Biochemist: The target is a TetR family transcriptional regulator from Actinomycetes: MRREELLDAAEDLLCDQGSQALTLAAVAERAGCSKGGLLYHFSSKEALIKGMVERLIEDFDQLIAAQGHDTYTKNYLAATFAAVQSGRLRRWAVVTGASGNLYLLAPLRVAMARWHREGLGSEPDPAAAQIVRLACEGLWDVATHDPDLYDDDHYAELKRRLLDLLPA

The starting nanobody, numbered sequentially along its chain, is: QVQLVESGGGLVQAGGSLRLSCAASGSSFSSYTMGWYRQAPGKQRDFLAVILRSFDPYYADSVKGRFTISRDNAKNTAYLQMNSLKVEDTAVYYCAAITVKPKTKVYWGQGTQVTVSS

Predicted structure:
Amino acid sequence: MRREELLDAAEDLLCDQGSQALTLAAVAERAGCSKGGLLYHFSSKEALIKGMVERLIEDFDQLIAAQGHDTYTKNYLAATFAAVQSGRLRRWAVVTGASGNLYLLAPLRVAMARWHREGLGSEPDPAAAQIVRLACEGLWDVATHDPDLYDDDHYAELKRRLLDLLPA
Amino acid sequence: QVQLVESGGGLVQAGGSLRLSCAASGSSFSSYTMGWYRQAPGKQRDFLAVILRSFDPYYADSVKGRFTISRDNAKNTAYLQMNSLKVEDTAVYYCAAITVKPKTKVYWGQGTQVTVSS
């Protein structure tokens, strides 16, 4: 049983049944593997949660890298708007909310600091880049707590206005 | 590490459909995010779509609703289904494989020509 399939089963279990349903036995059952097969990849529930958090971070970094714009901030902006308007926003919220232990969120806090600082010295206007990145962090918070606050037209206008703050 | 070969391009009339394939060889296809891009003559390469390892797709606004990205990890292949094609879709289409571990790397295919005639 591959590591990615175990993470998929864990995310599905969280989305379907909530954090109290997340046990190693339940994940193994949903994935169709033995507990020993699961333990080969994840030694504890904490390791499993950390793995899910780390995968979300890697997936977002891959989405940023895929955007193809000429600066990191433009890629980060595009990736943020793609992610918050996607069906994956709920999975992000559920996985990050499943941690009752701030230690398990440490990889996310490290990643957030990196996203804020990445390539800032190479930006044509570092101050504008910081403003746009902070706005994106705020959008994640708003979208997570009130996903219906903005419609698609409002998202499109916000993205355009934020992009206009950055040099061409 | 990974080599990508696009196929399925060609000439099609406006309103028509094409399905592009991206066959991967080399290591660990299932660990990559797969993407499709295009470049018209004299223009920058444009992002079209990406599909994550989790099978979540993301699309550029210009193609949303018309194009569908998918992947088959058993066949080490990514696909782009293109419907309702327009003359403006004429370009060379590129597949990419993206990883961020240990470092961010993007591996590109050689491209396949799509020409949409009116």

Structural biologist: All the structures and outcomes here are computed predictions, untested by experiment.

Biochemist: What does Lys103Glu in CDR3 do?

Structural biologist: The mutant is predicted to bind about as well as the starting design, which remains the incumbent. Neither side chain makes a lasting contact with the target, which probably explains why reversing the charge matters so little.

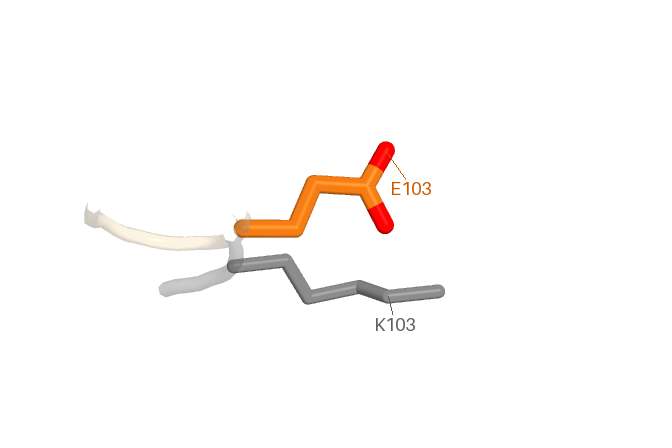
Lys103Glu has no target residue near enough to draw; close-ups show the old side chain in gray, the new in orange and target residues in blue. Here and below, any dashes link polar atoms that lie close in one sampled model; the text counts only contacts that most of the models share.

Biochemist: And Tyr58Phe + Ile98Thr, in CDR2 and CDR3?

Structural biologist: This pair is predicted to bind better and becomes the incumbent. Phe58, lacking tyrosine's hydroxyl, still rests against the target's Leu63, Ala82 and Ser86. Ile98 lies against target Gln62 and Ala66, whereas the smaller Thr98 only grazes them and Ala65. The binder's Thr33 gains a backbone hydrogen bond to Gln62, while its Val50 loses contact with Ala66. Neither substitution can be credited alone.

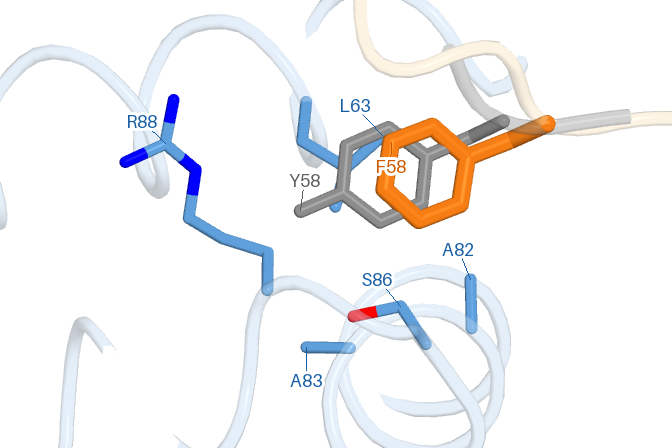
Tyr58Phe, with target Leu63, Ala82, Ser86 and Arg88.

Biochemist: What about Arg53Thr in CDR2?

Structural biologist: Binding is predicted to be better, so Thr53 is carried forward. Arginine's salt bridges to target Glu58 and Asp59 give way to close contact and hydrogen bonds with Gln62, one involving backbone. Elsewhere in the binder, Ser54 now hydrogen-bonds to Asp59, Leu52 reaches Gln62 and Val50 regains Ala66, although Thr33 loses its backbone bond and Val100 leaves Glu58. A short polar residue may seat the loop more snugly than a long charged one.

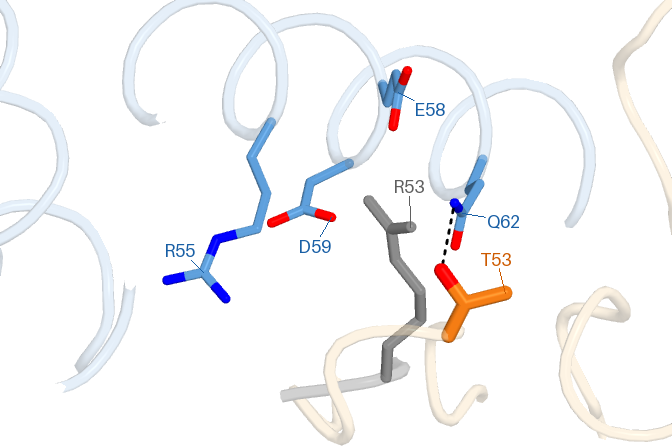
Arg53Thr, with target Glu58, Asp59 and Gln62.

Biochemist: Suppose Phe58Tyr puts the hydroxyl back.

Structural biologist: Predicted binding is essentially unchanged, and Phe58 stays. In the incumbent its ring touches target Leu63, Ala82, Ser86, Arg88 and Trp92; tyrosine keeps the first three. Either aromatic ring seems to suit this patch.

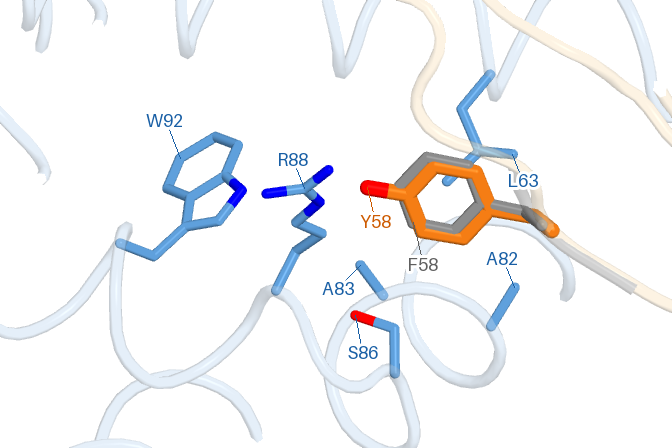
Phe58Tyr, with target Leu63, Ala82, Ser86, Arg88 and Trp92.

Biochemist: How does Val100Thr in CDR3 fare?

Structural biologist: It is predicted to bind about the same, so the incumbent stands. Valine leans on target Gln62, while threonine only brushes Asp61, Gln62 and Ala65, and the binder's Thr33 loses its packing against Gln62. Their similar branched shapes may make the two interchangeable here.

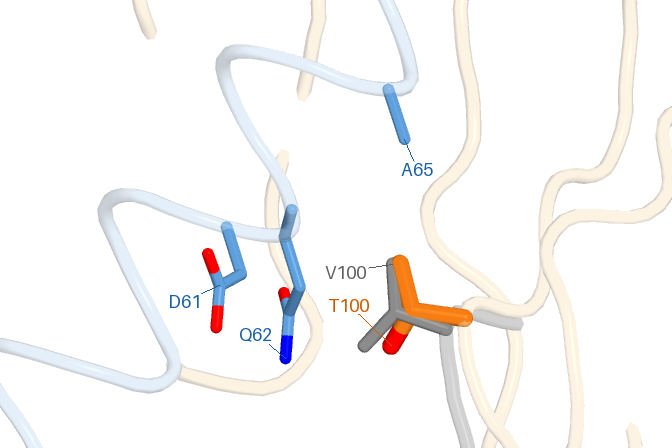
Val100Thr, with target Asp61, Gln62 and Ala65.

Biochemist: What happens with Leu52Lys + Phe58Leu, both in CDR2?

Structural biologist: That mutant is predicted to bind far worse and is dropped. Leu52 normally fits against target Asp59 and Gln62, and Phe58 covers the patch around Leu63. With a charge added and the ring removed, the nanobody cannot be placed reliably, and either change could be responsible.

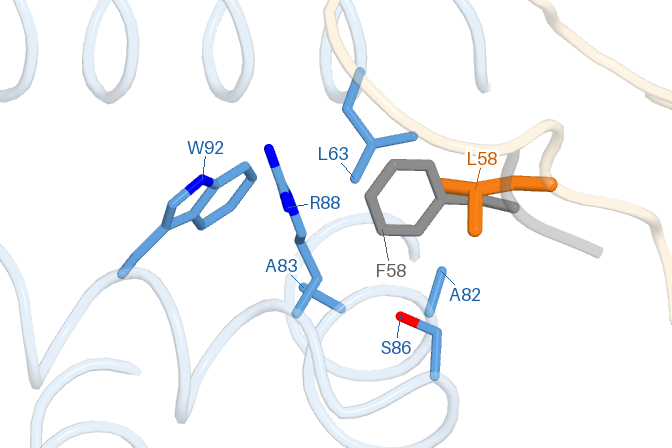
Phe58Leu, with target Leu63, Ala82, Ser86, Arg88 and Trp92.

Biochemist: And Leu52Phe by itself?

Structural biologist: Far worse binding is predicted, with no trustworthy arrangement of the complex, so leucine stays. Phenylalanine is also hydrophobic, but its rigid ring may not fit the space beside target Asp59 and Gln62.

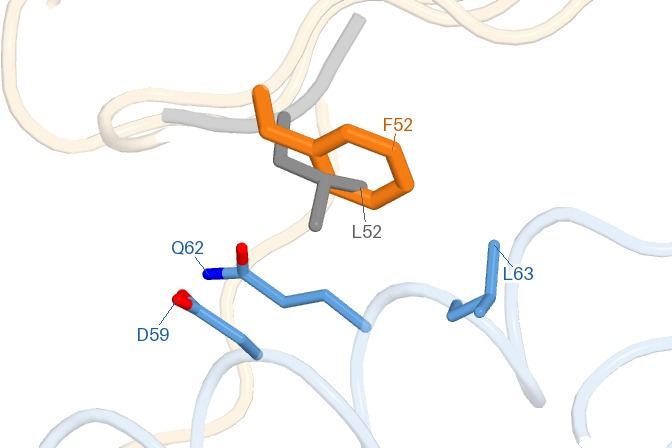
Leu52Phe, with target Asp59, Gln62 and Leu63.

Biochemist: What does Phe58Asn do?

Structural biologist: It is predicted to bind worse than the incumbent. Of the ring's target partners, asparagine keeps only Ala82. The nanobody shifts, its framework Tyr37 losing packing against Ala66 and its Asp56 against Arg88. A small polar amide presumably cannot cover this largely nonpolar patch as an aromatic ring does.

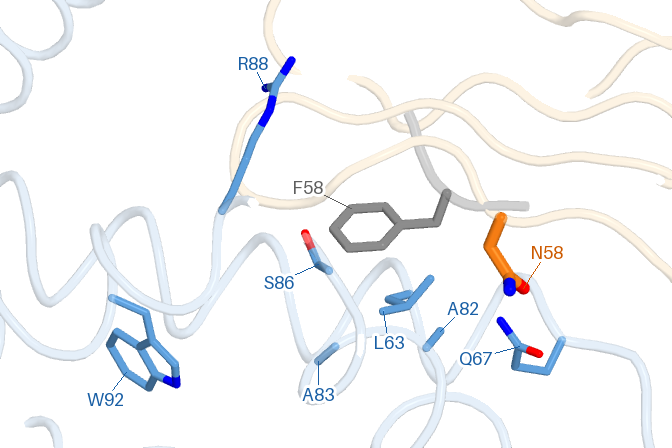
Phe58Asn, with target Leu63, Ala82, Ser86, Arg88 and Trp92.

Biochemist: How about Leu52Val?

Structural biologist: The prediction is far worse binding, and the nanobody's position becomes uncertain. Valine is shorter and branches nearer the backbone, so it may fall short of target Asp59 and Gln62. Being hydrophobic is apparently not enough at this position.

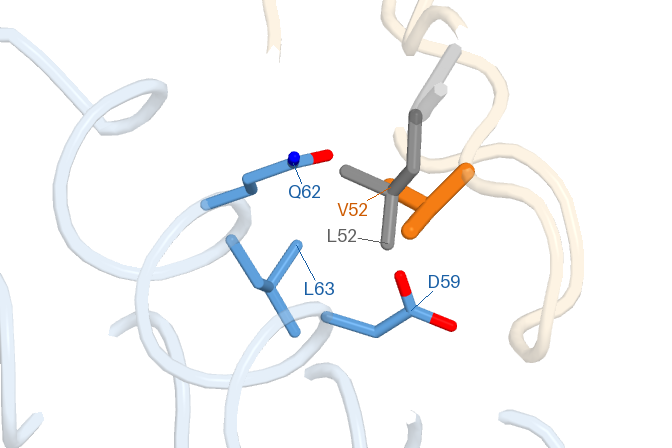
Leu52Val, with target Asp59, Gln62 and Leu63.

Biochemist: And Val50Leu in CDR2?

Structural biologist: This mutant is predicted to bind far worse, so valine is kept. Leucine retains valine's contact with target Ala66 and adds Leu63, but the binder's Tyr37 no longer packs against Ala66, and Thr53 loses its hydrogen bonds to Gln62. The extra bulk may hold the neighbors away from the target helix.

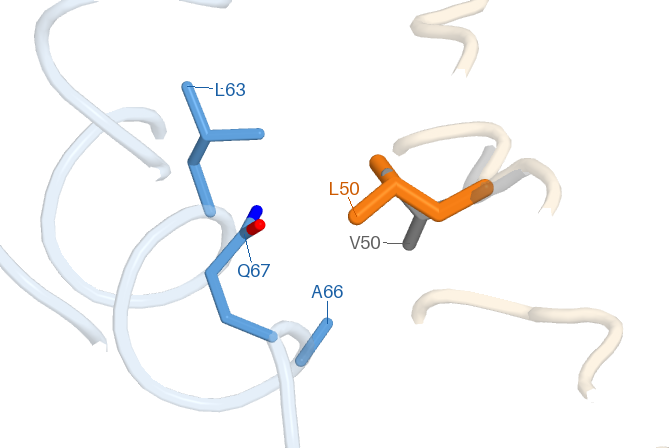
Val50Leu, with target Leu63, Ala66 and Gln67.

Biochemist: What comes of Ser54Gly, in the same loop?

Structural biologist: Predicted binding is far worse, and serine stays. Glycine has no hydroxyl to hydrogen-bond with target Asp59, and it may also loosen the loop. No dependable model of the complex emerges, so both explanations are inferences.

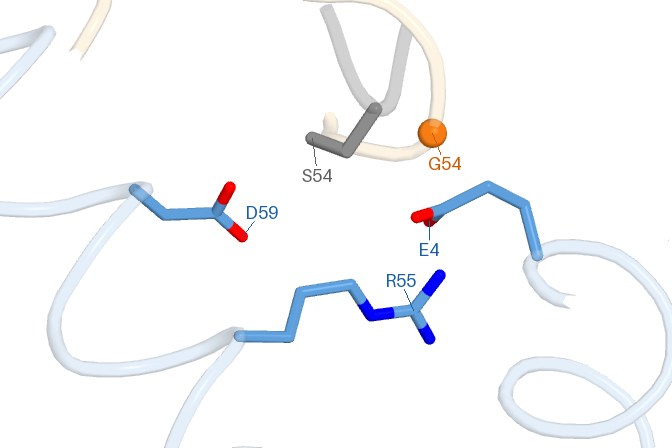
Ser54Gly laid onto the incumbent's pose, with target Glu4, Arg55 and Asp59.

Biochemist: What about Asp56Leu, also in CDR2?

Structural biologist: It is predicted to bind better and takes over as the incumbent. Asp56 forms a salt bridge with target Arg88 but also sits near the like-charged Asp59. Leucine gives up the bridge while still lying against Arg88, and the binder's framework Asp61 gains a hydrogen bond to target Gln85. Relieving the repulsion while keeping the packing plausibly outweighs the lost ion pair.

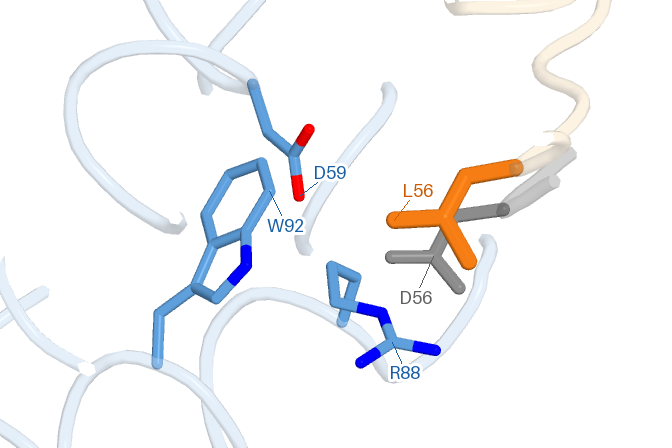
Asp56Leu, with target Asp59, Arg88 and Trp92.

Biochemist: And Ser54Arg + Phe58Asn?

Structural biologist: Together they are predicted to bind far worse, and neither is kept. The serine that bonds to target Asp59 and the ring that covers Leu63 and its neighbors are both gone, and the nanobody has no reliable placement. Phe58Asn is unfavorable alone in the previous incumbent, so arginine's share is unclear.

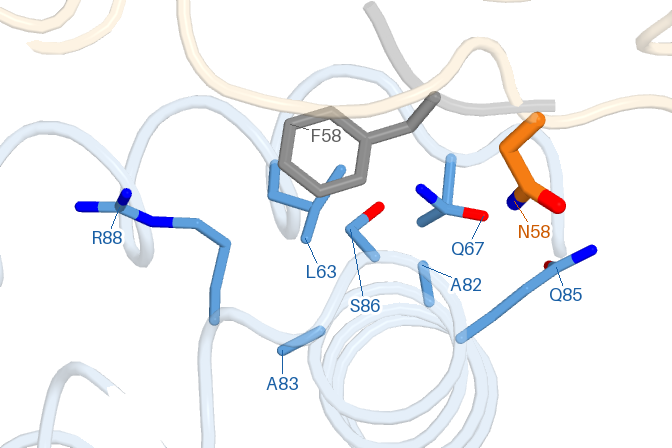
Phe58Asn, with target Leu63, Ala82, Ser86 and Arg88.

Biochemist: How does Val100Arg compare?

Structural biologist: It is predicted to bind far worse than the incumbent. Arginine keeps valine's contact with target Gln62, lies against Glu58 and forms salt bridges with Glu58 and Asp61, while the binder's own Asp61 loses its bond to Gln85. These contacts do not readily explain so large a drop, though exposed salt bridges often repay little of the cost of ordering a long side chain.

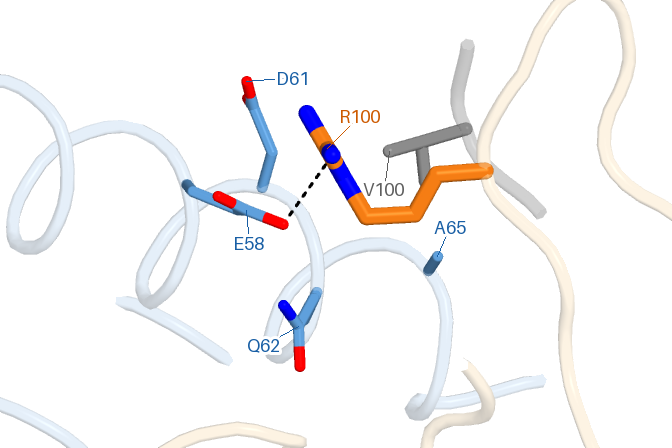
Val100Arg, with target Glu58, Asp61, Gln62 and Ala65.

Biochemist: What does Leu52Gln give?

Structural biologist: Far worse predicted binding, with the docking left in doubt. Glutamine is near leucine in size but polar and differently branched, which suggests that the spot against target Asp59 and Gln62 needs both leucine's shape and its nonpolar surface.

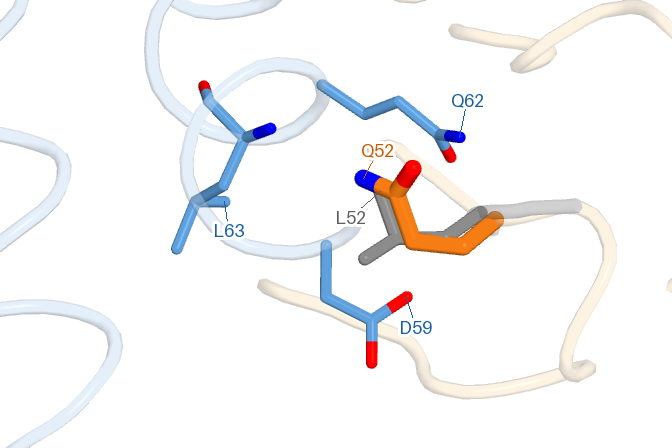
Leu52Gln laid onto the incumbent's pose, with target Asp59, Gln62 and Leu63.

Biochemist: And Thr33Ser in CDR1?

Structural biologist: No real change in binding is predicted, so Thr33 remains. Its hydrogen bond to target Gln62 becomes a simple packing contact with serine, and the binder's Val100 picks up target Asp61. That hydrogen bond appears dispensable.

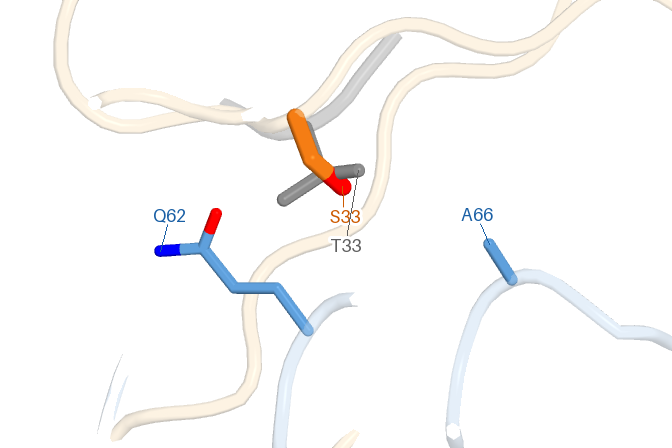
Thr33Ser, with target Gln62 and Ala66.

Biochemist: What happens with Leu56Gly?

Structural biologist: The mutant is predicted to bind far worse, and leucine is retained. Glycine loses the contact with target Arg88. The binder's Phe55 takes it up, but Phe58 comes away from Ser86, Arg88 and Trp92. Being uncharged is evidently insufficient: a side chain here seems to support the nearby ring as well.

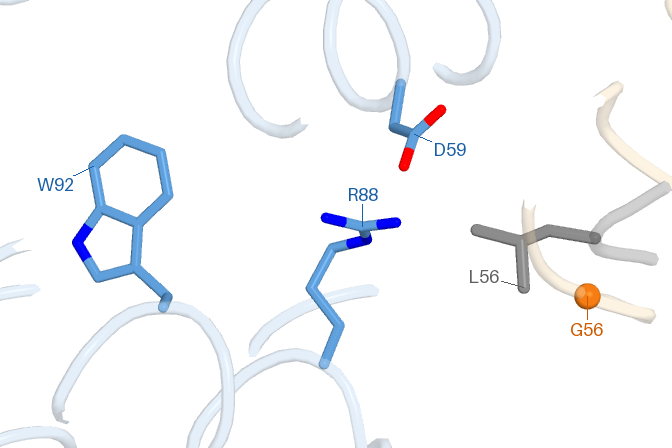
Leu56Gly, with target Asp59, Arg88 and Trp92.

Biochemist: And Leu52Arg + Thr98Met?

Structural biologist: This pair is predicted to bind far worse and is not adopted. Leu52 fits against target Asp59 and Gln62, and Thr98 just skims Ala65, but the mutant yields no credible complex. Losing leucine could suffice, given the other substitutions there, although methionine's effect is not isolated.

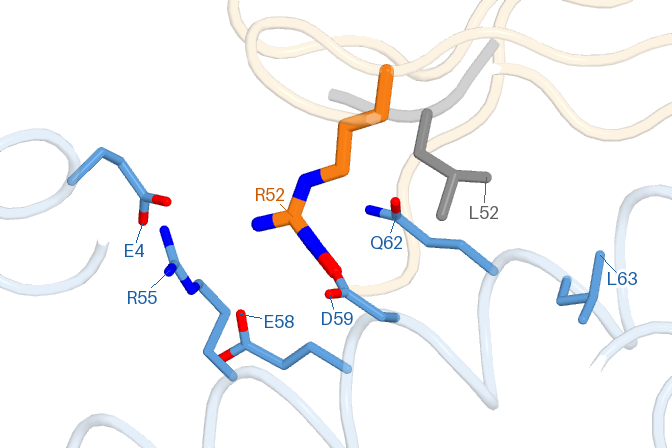
Leu52Arg, with target Glu58, Asp59, Gln62 and Leu63.

Biochemist: Which design is best overall?

Structural biologist: The one carrying Arg53Thr + Asp56Leu + Tyr58Phe + Ile98Thr. It is predicted to bind far better than the start, with a confidently modelled interface: QVQLVESGGGLVQAGGSLRLSCAASGSSFSSYTMGWYRQAPGKQRDFLAVILTSFLPFYADSVKGRFTISRDNAKNTAYLQMNSLKVEDTAVYYCAATTVKPKTKVYWGQGTQVTVSS

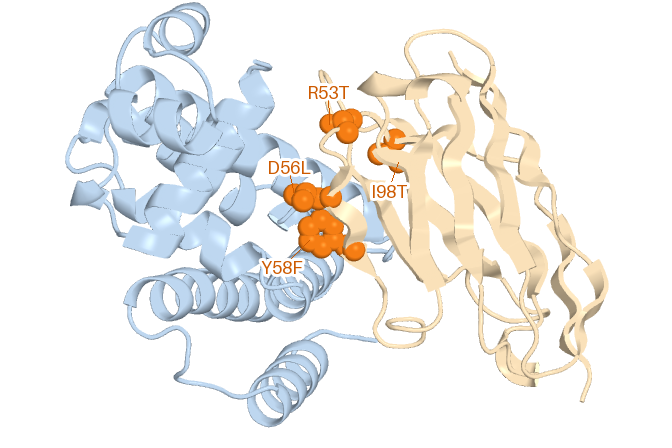
The final complex, with the target pale blue, the binder pale orange and side chains that differ from the start as orange spheres.

Biochemist: So what does this target want from a binder?

Structural biologist: The predictions favor a closely fitted CDR2 against the target's helices. On the binder, that means leucine specifically at 52, compact valine at 50 against Ala66, and small hydroxyl residues at 53 and 54 to hydrogen-bond with Gln62 and Asp59. Position 56 favors leucine against Arg88, and 58 an aromatic ring over Leu63, Ala82 and Ser86. Framework Tyr37 and Phe47 add contacts around Ala66, though neither is varied.

There is more latitude at binder position 33, which accepts serine, at 100, which accepts threonine, and at 103, which tolerates a charge reversal. The predictions argue against replacing Leu52, enlarging Val50, putting glycine at 54 or 56, or losing the ring at 58. They also warn against chasing salt bridges: at 53, 56 and 100, the favored residues are uncharged, even though a charged one can pair with the target.